Mutations in a minibinder designed against a Duganella DUF1566 protein

The target was a DUF1566 domain-containing protein from Duganella, possibly a single domain of it.

Target sequence: MDHADVLHIIEDRTFTAKMGERTITGLMVESTWNGLTNYTAANGANLVVLDAERRVVTGSAALLVHLGLGEPQIGAEFSGGIYAGLTEVDGKPARLIMLLPHAVDVSWDTAMDWAKLQGGHLPTRAEQRTLIENVKSHFEPRWYWSCDQHADFPSYAWLQLFGNGYQVSYH

Starting binder: MERYIVPAVPPRDQEEALEALASLTPEELRELARMYLRGEIDILPGMTKRELRSMTPSELLRIFEARAEEAGADPSLVRRQ

Modelled complex:
Amino acid sequence: MDHADVLHIIEDRTFTAKMGERTITGLMVESTWNGLTNYTAANGANLVVLDAERRVVTGSAALLVHLGLGEPQIGAEFSGGIYAGLTEVDGKPARLIMLLPHAVDVSWDTAMDWAKLQGGHLPTRAEQRTLIENVKSHFEPRWYWSCDQHADFPSYAWLQLFGNGYQVSYH
Amino acid sequence: MERYIVPAVPPRDQEEALEALASLTPEELRELARMYLRGEIDILPGMTKRELRSMTPSELLRIFEARAEEAGADPSLVRRQ
């Protein structure tokens, strides 16, 4: 292994990362060797190693995303929940993260309020399609509330059956 | 940016109504609404008695027509055994 070839790539990027209670700020060095890409802090601290497909070999998905170097794997733990793919907030892409708490036996109004207390929201109809596509194993084959009301009957809200993705509005 | 979601399941009696609705074809949905309005049945899947008392015939038909249209939009999702 020729470490000289590994060290000739220097990116002028400032990063800030937390490791426990410590905050690390500095320039990041990128190097590629034998199909692996290694990112290290200028002070020599190892950050993350990626394979040729940019999957994390060493380090954490959270650090990878914090450094702006990629996305976590769908279904992986990330940011306090399960990463379920992409969604859109106000026309901008956002990471869809399913938190672990579930509510059962709740009306739509109660579910909406409860979701806010958890620091989250009920999914949109589109987000429910993403959830069944990407993380179906985290759901029972039951009906789950969305946050979307029916366009013509606002007292009705949409639900999805996670066995097959069928959506129905209900009161 | 992150968007956090949590799952929530409706009350169990509502789940039973939802299962009944999901098993119906568009034609059955339309016919059930008409049967109710003709007085041939006194309940409908997916409707409470309070809802039925508060609805006009046109509102009822509109809801069931909307459900029928939505069920027909993806026929592969309608499960009949």
């Amino acid at each position: 292994m020729d470490h000289a070839d590994v060290l000739h790539i220097i990116e002028d990027r400032t990063f800030t990362a937390k490791m426990g209670e410590r905050t690390i700020t500095g320039l990041m060095v990128e190097s590629t060797w034998n199909g692996l890409t290694n990112y290290t802090a200028a002070n020599g601290a190892n950050l993350v190693v990626l394979d040729a497909e940019r999957r994390v070999v060493t380090g954490s998905a959270a650090l990878l995303v914090h450094l702006g170097l990629g996305e976590p794997q769908i279904g992986a733990e990330f940011s306090g929940g399960i990463y379920a793919g992409l969604t859109e907030v106000d026309g901008k892409p956002a990471r869809l993260i399913m938190l672990l708490p579930h509510a059962v036996d709740v009306s739509w109004d109660t579910a909406m309020d409860w979701a806010k207390l958890q620091g989250g929201h009920l999914p949109t109809r589109a987000e429910q399609r993403t959830l069944i596509e990407n993380v179906k194993s985290h759901f029972e084959p039951r009906w789950y509330w969305s946050c979307d009301q029916h366009a013509d009957f606002p007292s009705y809200a949409w639900l999805q059956l996670f066995g097959n993705g069928y959506q129905v509005s209900y009161h | 940016m992150e968007r956090y979601i949590v799952p929530a399941v409706p009350p169990r009696d509502q789940e039973e109504a939802l299962e009944a609705l999901a098993s119906l074809t568009p034609e059955e949905l339309r016919e059930l609404a008409r049967m109710y309005l003709r007085g041939e049945i006194d309940i409908l899947p997916g409707m409470t008695k309070r809802e039925l008392r508060s609805m006009t015939p046109s509102e009822l038909l509109r809801i069931f027509e909307a459900r029928a249209e939505e069920a027909g939009a993806d026929p592969s999702l309608v499960r009949r055994q």

Nothing was measured experimentally: all structures and effects on binding are computed predictions.

Step 1. A8E/R62I/E70R was evaluated against the starting design, the first reference. Binder Ala8 made a backbone hydrogen bond with target Trp145, Arg62 lay against target Phe153, and Glu70 contacted target His150 and Trp158. The result was predicted to bind more loosely. Glu8 pushed among target Ala103, Ala111, Trp114 and Leu122, probably a costly place to bury a charge. Ile62 kept Phe153, while Arg70 traded its partners for target Tyr166.

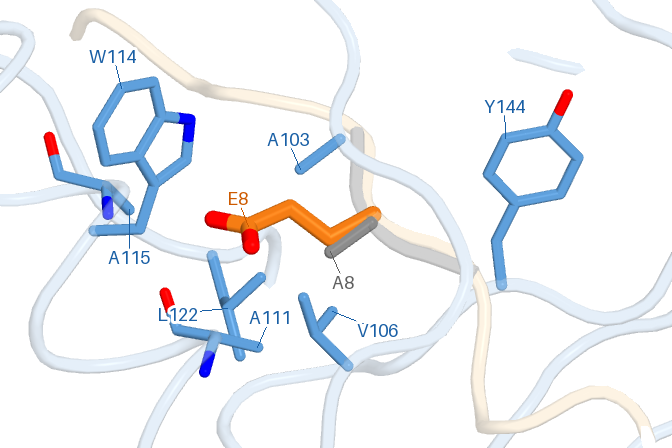
A8E near target Ala103, Trp114 and Leu122, with the old side chain gray, the new one orange and target residues blue. Only one of the repeated predictions is pictured each time, with dashes for its possible hydrogen bonds; the description keeps to bonds found in a majority of the models.

Step 2. Before P11A/R12Y/A71V, binder Pro11 rested on target Asp105 and Val106, the Arg12 backbone bonded to Asp105, and Ala71 grazed target Tyr166. The set was a predicted loss for binding. The pose shifted, Ala11 made only a backbone bond to Val106, and Tyr12 and Val71 found no stable partner. Removing the rigid proline may have loosened the approach to the binder's first helix.

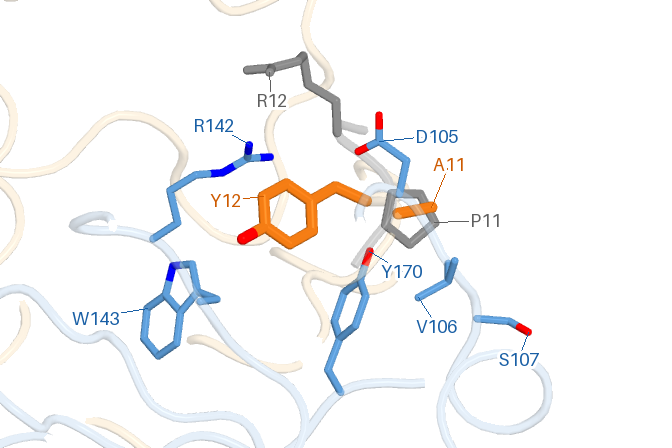
P11A and R12Y near target Asp105, Val106 and Arg142.

Step 3. V9L/L77W changed binder Val9, which made backbone bonds with target Ala103, Asp105 and Val106 and touched Val104 and Tyr144, and binder Leu77, which lay on target Tyr166. In short, better binding was predicted, and this design became the reference. Leu9 kept its contacts and also reached target Arg142, while Trp77 stayed on Tyr166. Either larger side chain may have covered more surface.

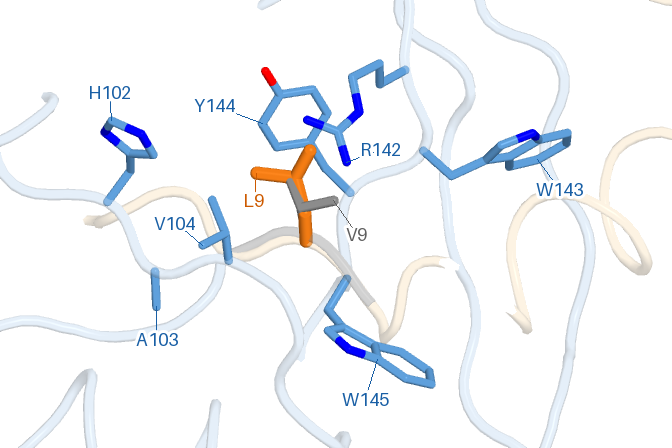
V9L beside target Val104, Arg142 and Tyr144.

Step 4. E51M/I63V/A71V was evaluated next. Binder Glu51 touched target His171, Ile63 touched target Phe153, and Ala71 skimmed target Tyr166. Predicted binding was much looser than for the reference. None of the new residues held a steady contact, and binder Ala17 and Leu21 left target Tyr170, suggesting that the helices sat less well on the target.

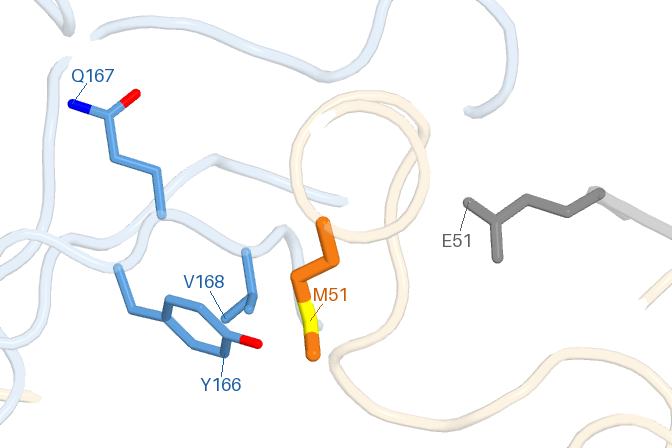
E51M with target Tyr166, Gln167 and Val168, the old binder superimposed on the new pose.

Step 5. L9V/L21R reverted binder Leu9, which touched target Val104, Arg142 and Tyr144, and replaced Leu21, which covered target Val168 and Tyr170. The pair was a large predicted loss. Val9 no longer reached Arg142, and Arg21 exchanged nonpolar packing for a hydrogen bond to the target Ser169 backbone. Binder Ala22 also left target Trp143 and Tyr166. The polar bond probably made a poor substitute for covering this hydrophobic patch.

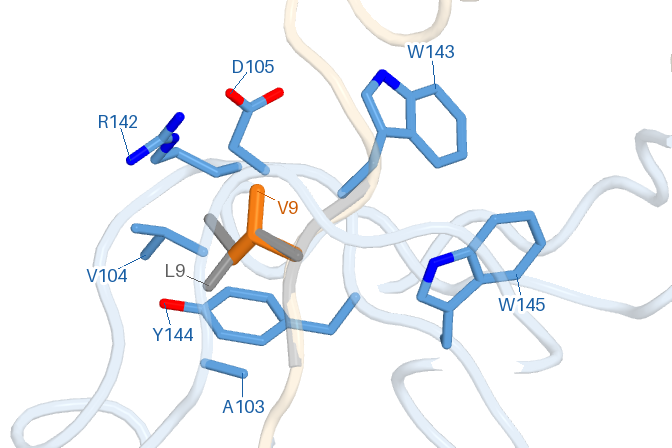
L9V beside target Val104, Arg142 and Tyr144.

Step 6. Y4R/A17L/E70L altered binder Tyr4, which bonded to target Ser79 and lay over Ile97 and Leu99; Ala17, on target Tyr170; and Glu70, on target His150 and Trp158. In brief, worse binding was expected. Arg4 still bonded to Ser79 but lost Ile97, Leu17 only brushed Tyr170, and Leu70 could not hydrogen-bond to His150. The tyrosine ring may suit its partly nonpolar site better than a flexible, charged chain.

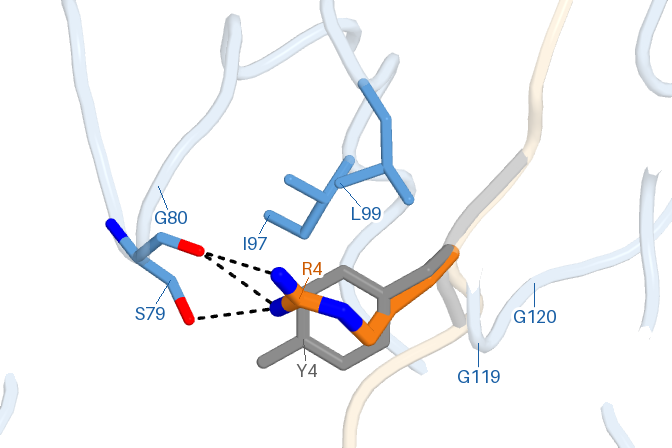
Y4R near target Ser79, Ile97 and Leu99.

Step 7. A8D/R12V involved binder Ala8 and Arg12, whose backbones bonded to target Trp145 and Asp105, respectively; Arg12 also lay near the like-charged target Arg142. The mutant was predicted to bind much more loosely. Val12 kept the backbone bond and removed that charge pairing, but Asp8 entered the nonpolar pocket at target Trp114 and Leu122, and binder Pro7 lost its backbone bond to target Ala103. Crowding and charge burial were plausible causes.

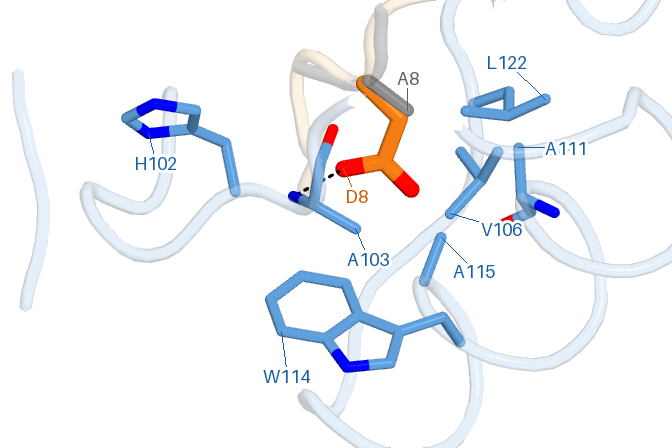
A8D among target Ala103, Ala111, Trp114 and Leu122.

Step 8. L21Y/R67Q replaced binder Leu21, on target Val168 and Tyr170, and Arg67, which bonded to the target Ser169 backbone. This was a computed loss for binding. Gln67 preserved the bond and added Val168, but Tyr21 lost Tyr170, and binder Glu70 lost its bond to target His150. As with Arg21, the replacement seemed to fit the patch less well than leucine.

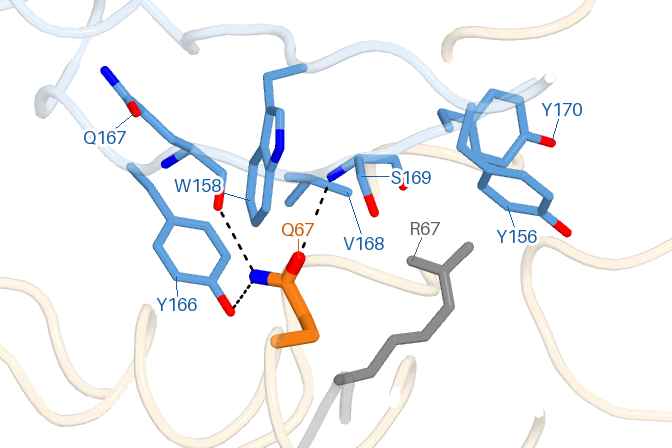
R67Q near target Val168, Ser169 and Tyr170.

Step 9. I5R/R12H changed binder Ile5, nestled among target Leu96, Met98, His121, Pro123 and Leu131, and Arg12, whose backbone bonded to target Asp105. The prediction, in short, was worse binding. Arg5 formed a salt bridge with target Glu127 but gave up Met98 and Leu131, while binder Arg3 lost packing against Glu127 and His121. His12 added a hydrogen bond to target Arg142. The polar gains apparently did not repay the lost hydrophobic packing.

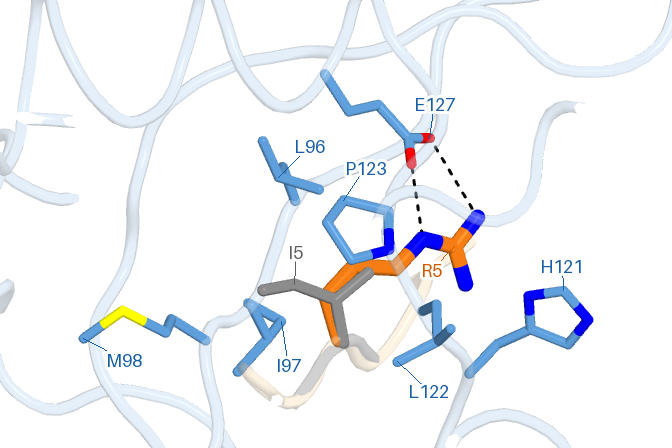
I5R near target Leu96, Met98 and Glu127.

Step 10. A22L/S76Y/W77R was then evaluated. Binder Ala22 touched target Trp143 and Tyr166, Ser76 touched target Gly165, and Trp77 lay on Tyr166. Modelled binding was looser than for the reference. Leu22 added target Val168 and Tyr76 met target Asn164, but Arg77 scarcely reached Tyr166. Binder Ala17 and Leu21 lost target Tyr170, so the bulk at position 22 may have displaced their helix.

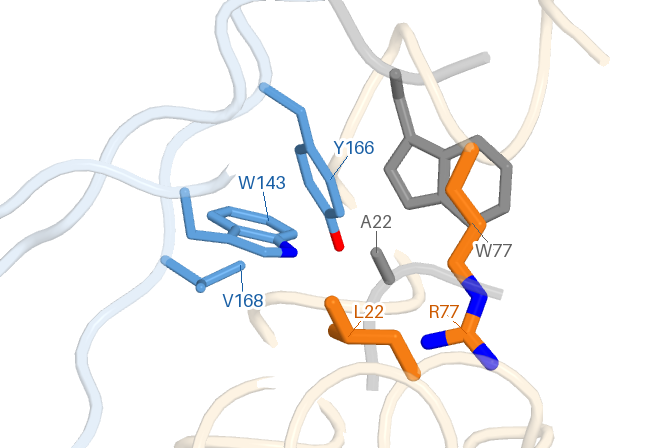
A22L and W77R near target Trp143, Tyr166 and Val168.

Step 11. A8V/E19K/D74P altered binder Ala8, backbone-bonded to target Trp145; Glu19, hydrogen-bonded to target Trp143; and Asp74, which engaged target Arg129, Tyr166 and Gln167. The set was a predicted loss. Val8 filled the pocket at target Trp114 and Leu122 without adding charge, but Lys19 lost the Trp143 bond and Pro74 had no lasting contact. Those losses could explain the result, although the pocket may also have been too tight for valine.

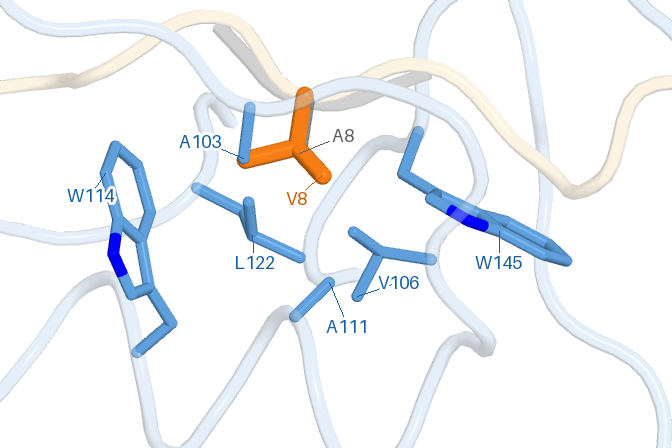
A8V among target Val106, Trp114, Leu122 and Trp145.

Step 12. A17Y/R62H replaced binder Ala17, against target Tyr170, and Arg62, against target Phe153. In brief, the model indicated worse binding. Tyr17 kept Tyr170, but binder Leu21 lost it, and His62 made no steady contact. The tyrosine may have crowded a close-fitting helix face, and histidine may have been too short to reach Phe153.

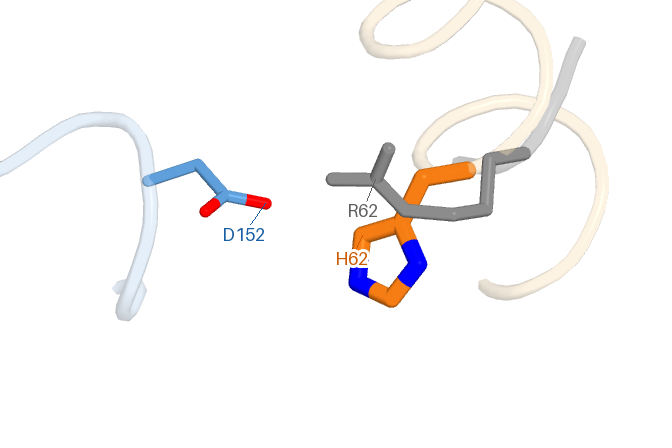
R62H near target Asp152, the old binder superimposed on the new pose.

Step 13. M1V/R3Q/L9I was evaluated at binder Met1, on target Ala94; Arg3, salt-bridged to target Glu127; and Leu9, on target Val104, Arg142 and Tyr144. The mutant was predicted to bind about as tightly as the reference, which was retained. Val1 lost Ala94, Gln3 gave up the salt bridge and bonded to target His121, and Ile9 matched the leucine contacts. All kept their backbone-to-backbone bonds, which may have mattered more than the lost side-chain contacts.

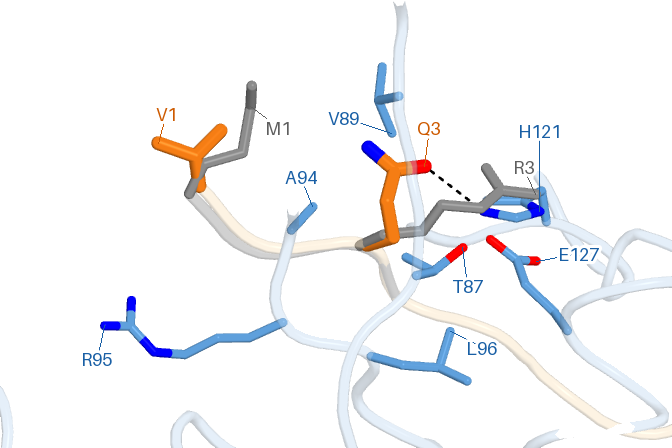
R3Q and M1V near target Ala94, Arg95, His121 and Glu127.

Step 14. E2F/A66R/W77H changed binder Glu2, which formed a salt bridge with target Arg95 and touched Ile97; Ala66, on target Phe153; and Trp77, on target Tyr166. The set was a large predicted gain and became the reference. Phe2 packed against target Phe78, Ser79, Arg95 and Ile97. Arg66 kept Phe153, reached target His150 and formed a salt bridge with Asp152, while His77 retained Tyr166. Broader nonpolar coverage and the new charge pair may both have helped, though neither was tested alone.

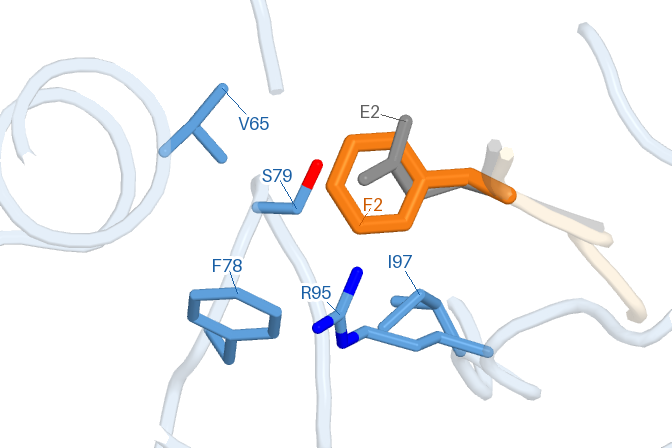
E2F beside target Phe78, Ser79, Arg95 and Ile97.

Step 15. E19K/R66K altered binder Glu19, hydrogen-bonded to target Trp143, and Arg66, which contacted target His150, Asp152 and Phe153. In short, much worse binding was predicted. Lys66 kept the same partners, whereas Lys19 again made only glancing contact with Trp143, and binder Ala17 and Leu18 lost target Tyr170 and Val168, respectively. Lysine cannot accept a hydrogen bond from the tryptophan side chain, making position 19 the likelier cause.

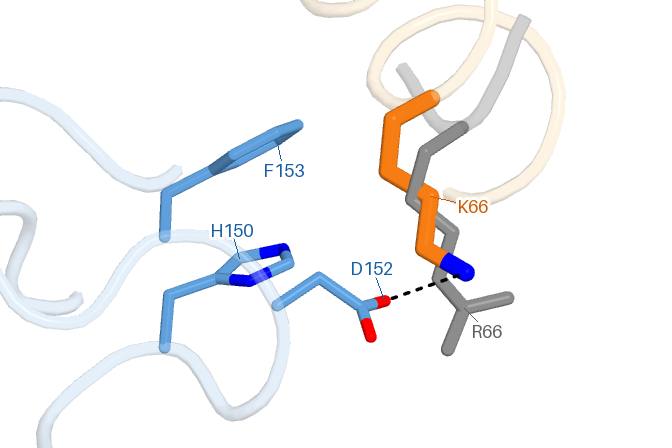
R66K beside target His150, Asp152 and Phe153.

Step 16. M1G/P10I/E15D was evaluated next. Binder Met1 touched target Val89 and Ala94, Pro10 sat on target Trp143, Trp145 and Leu159, and Glu15 paired with target Arg142. Predicted binding was much looser. Gly1 lost its packing, while Ile10 and Asp15 kept their partners and added bonds to the Trp143 backbone. Binder Arg12, Ala17 and Leu18 each lost a contact, however, suggesting that the first helix had been disturbed.

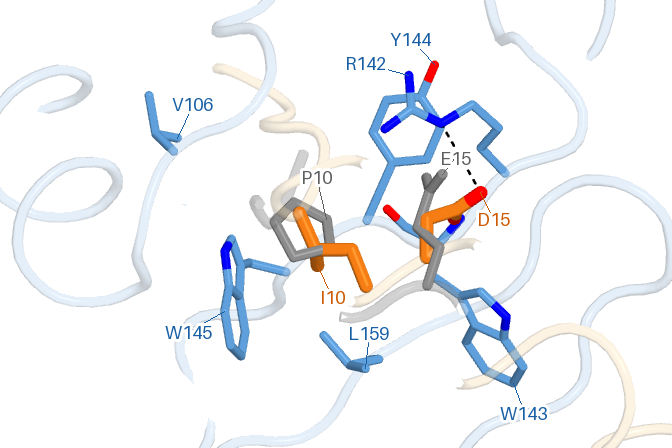
P10I and E15D near target Arg142, Trp143, Trp145 and Leu159.

Step 17. P11Y/A71W replaced binder Pro11, on target Asp105 and Val106, and Ala71, at the edge of target Tyr166. The pair was a large computed loss. Tyr11 added target Ser107 and Trp71 reached target Val168, but binder Arg12 lost its bond to Asp105 and Asp74 left Tyr166. Lost proline rigidity or added bulk may have unsettled these neighbours; the contacts did not fully explain the size of the effect.

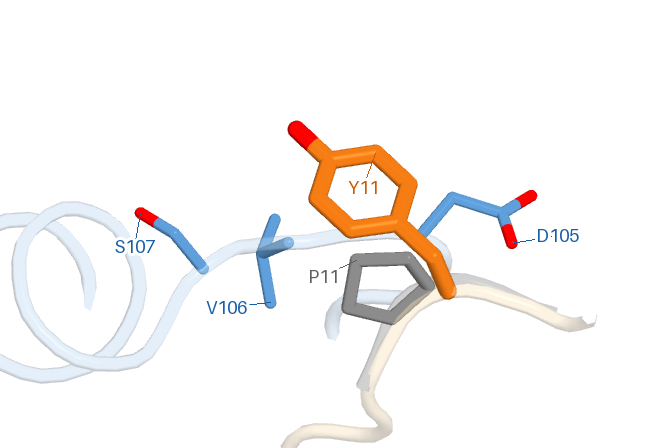
P11Y beside target Asp105, Val106 and Ser107.

Step 18. Y4Q/S76V/H77P changed binder Tyr4, which contacted target Ser79, Ile97 and Leu99; Ser76, on target Asn164 and Tyr166; and His77, also on Tyr166. In brief, much worse binding was expected. Gln4 lost Ser79 and Ile97, and Val76 lost its backbone bond to Asn164 and only grazed Tyr166, although Pro77 kept that contact. As with Arg4, losing the ring's cover of Ile97 probably contributed.

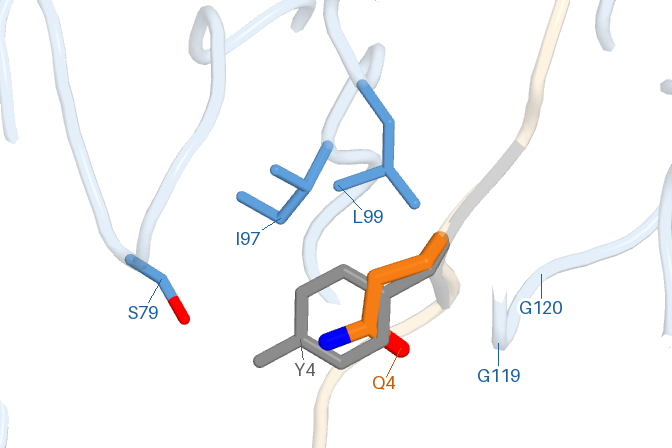
Y4Q near target Ser79, Ile97 and Leu99.

The best design came from step 14 and carried E2F/V9L/A66R/L77H relative to the start. It was predicted to bind far better than the starting design, with a confidently modelled interface.

Final binder: MFRYIVPALPPRDQEEALEALASLTPEELRELARMYLRGEIDILPGMTKRELRSMTPSELLRIFERRAEEAGADPSHVRRQ

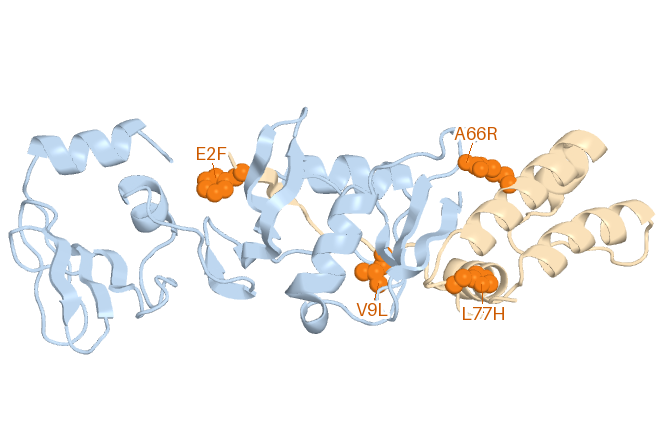
The final complex, with the target pale blue, the binder pale orange and side chains that differ from the start as orange spheres.

Because mutations were always combined, preferences at single positions remain inferences. The predictions favored an extended binder segment at positions 1–9, backbone-bonded to target Arg95, Ile97, Leu99, Ala103, Asp105, Val106, His121 and Trp145. Along it, they favored aromatic rings at 2 and 4 over target Ile97, hydrophobic isoleucine at 5, a small alanine at 8, and leucine or isoleucine at 9, followed by prolines at 10 and 11.

On the binder's helices, they favored alanine at 17 and 22 and leucine at 21, which together with Leu18 covered target Trp143, Tyr166, Val168 and Tyr170. Binder Glu19 and Glu70 supplied hydrogen bonds to target Trp143 and His150, Arg62 and Ile63 covered target Phe153, Arg66 paired with target Asp152, and an aromatic ring at 77 lay on target Tyr166. The predictions disfavored designs with charge at binder positions 5, 8 or 21, lysine at 19, or added bulk at 8, 17, 22 or 71, even where the new side chain made extra contacts.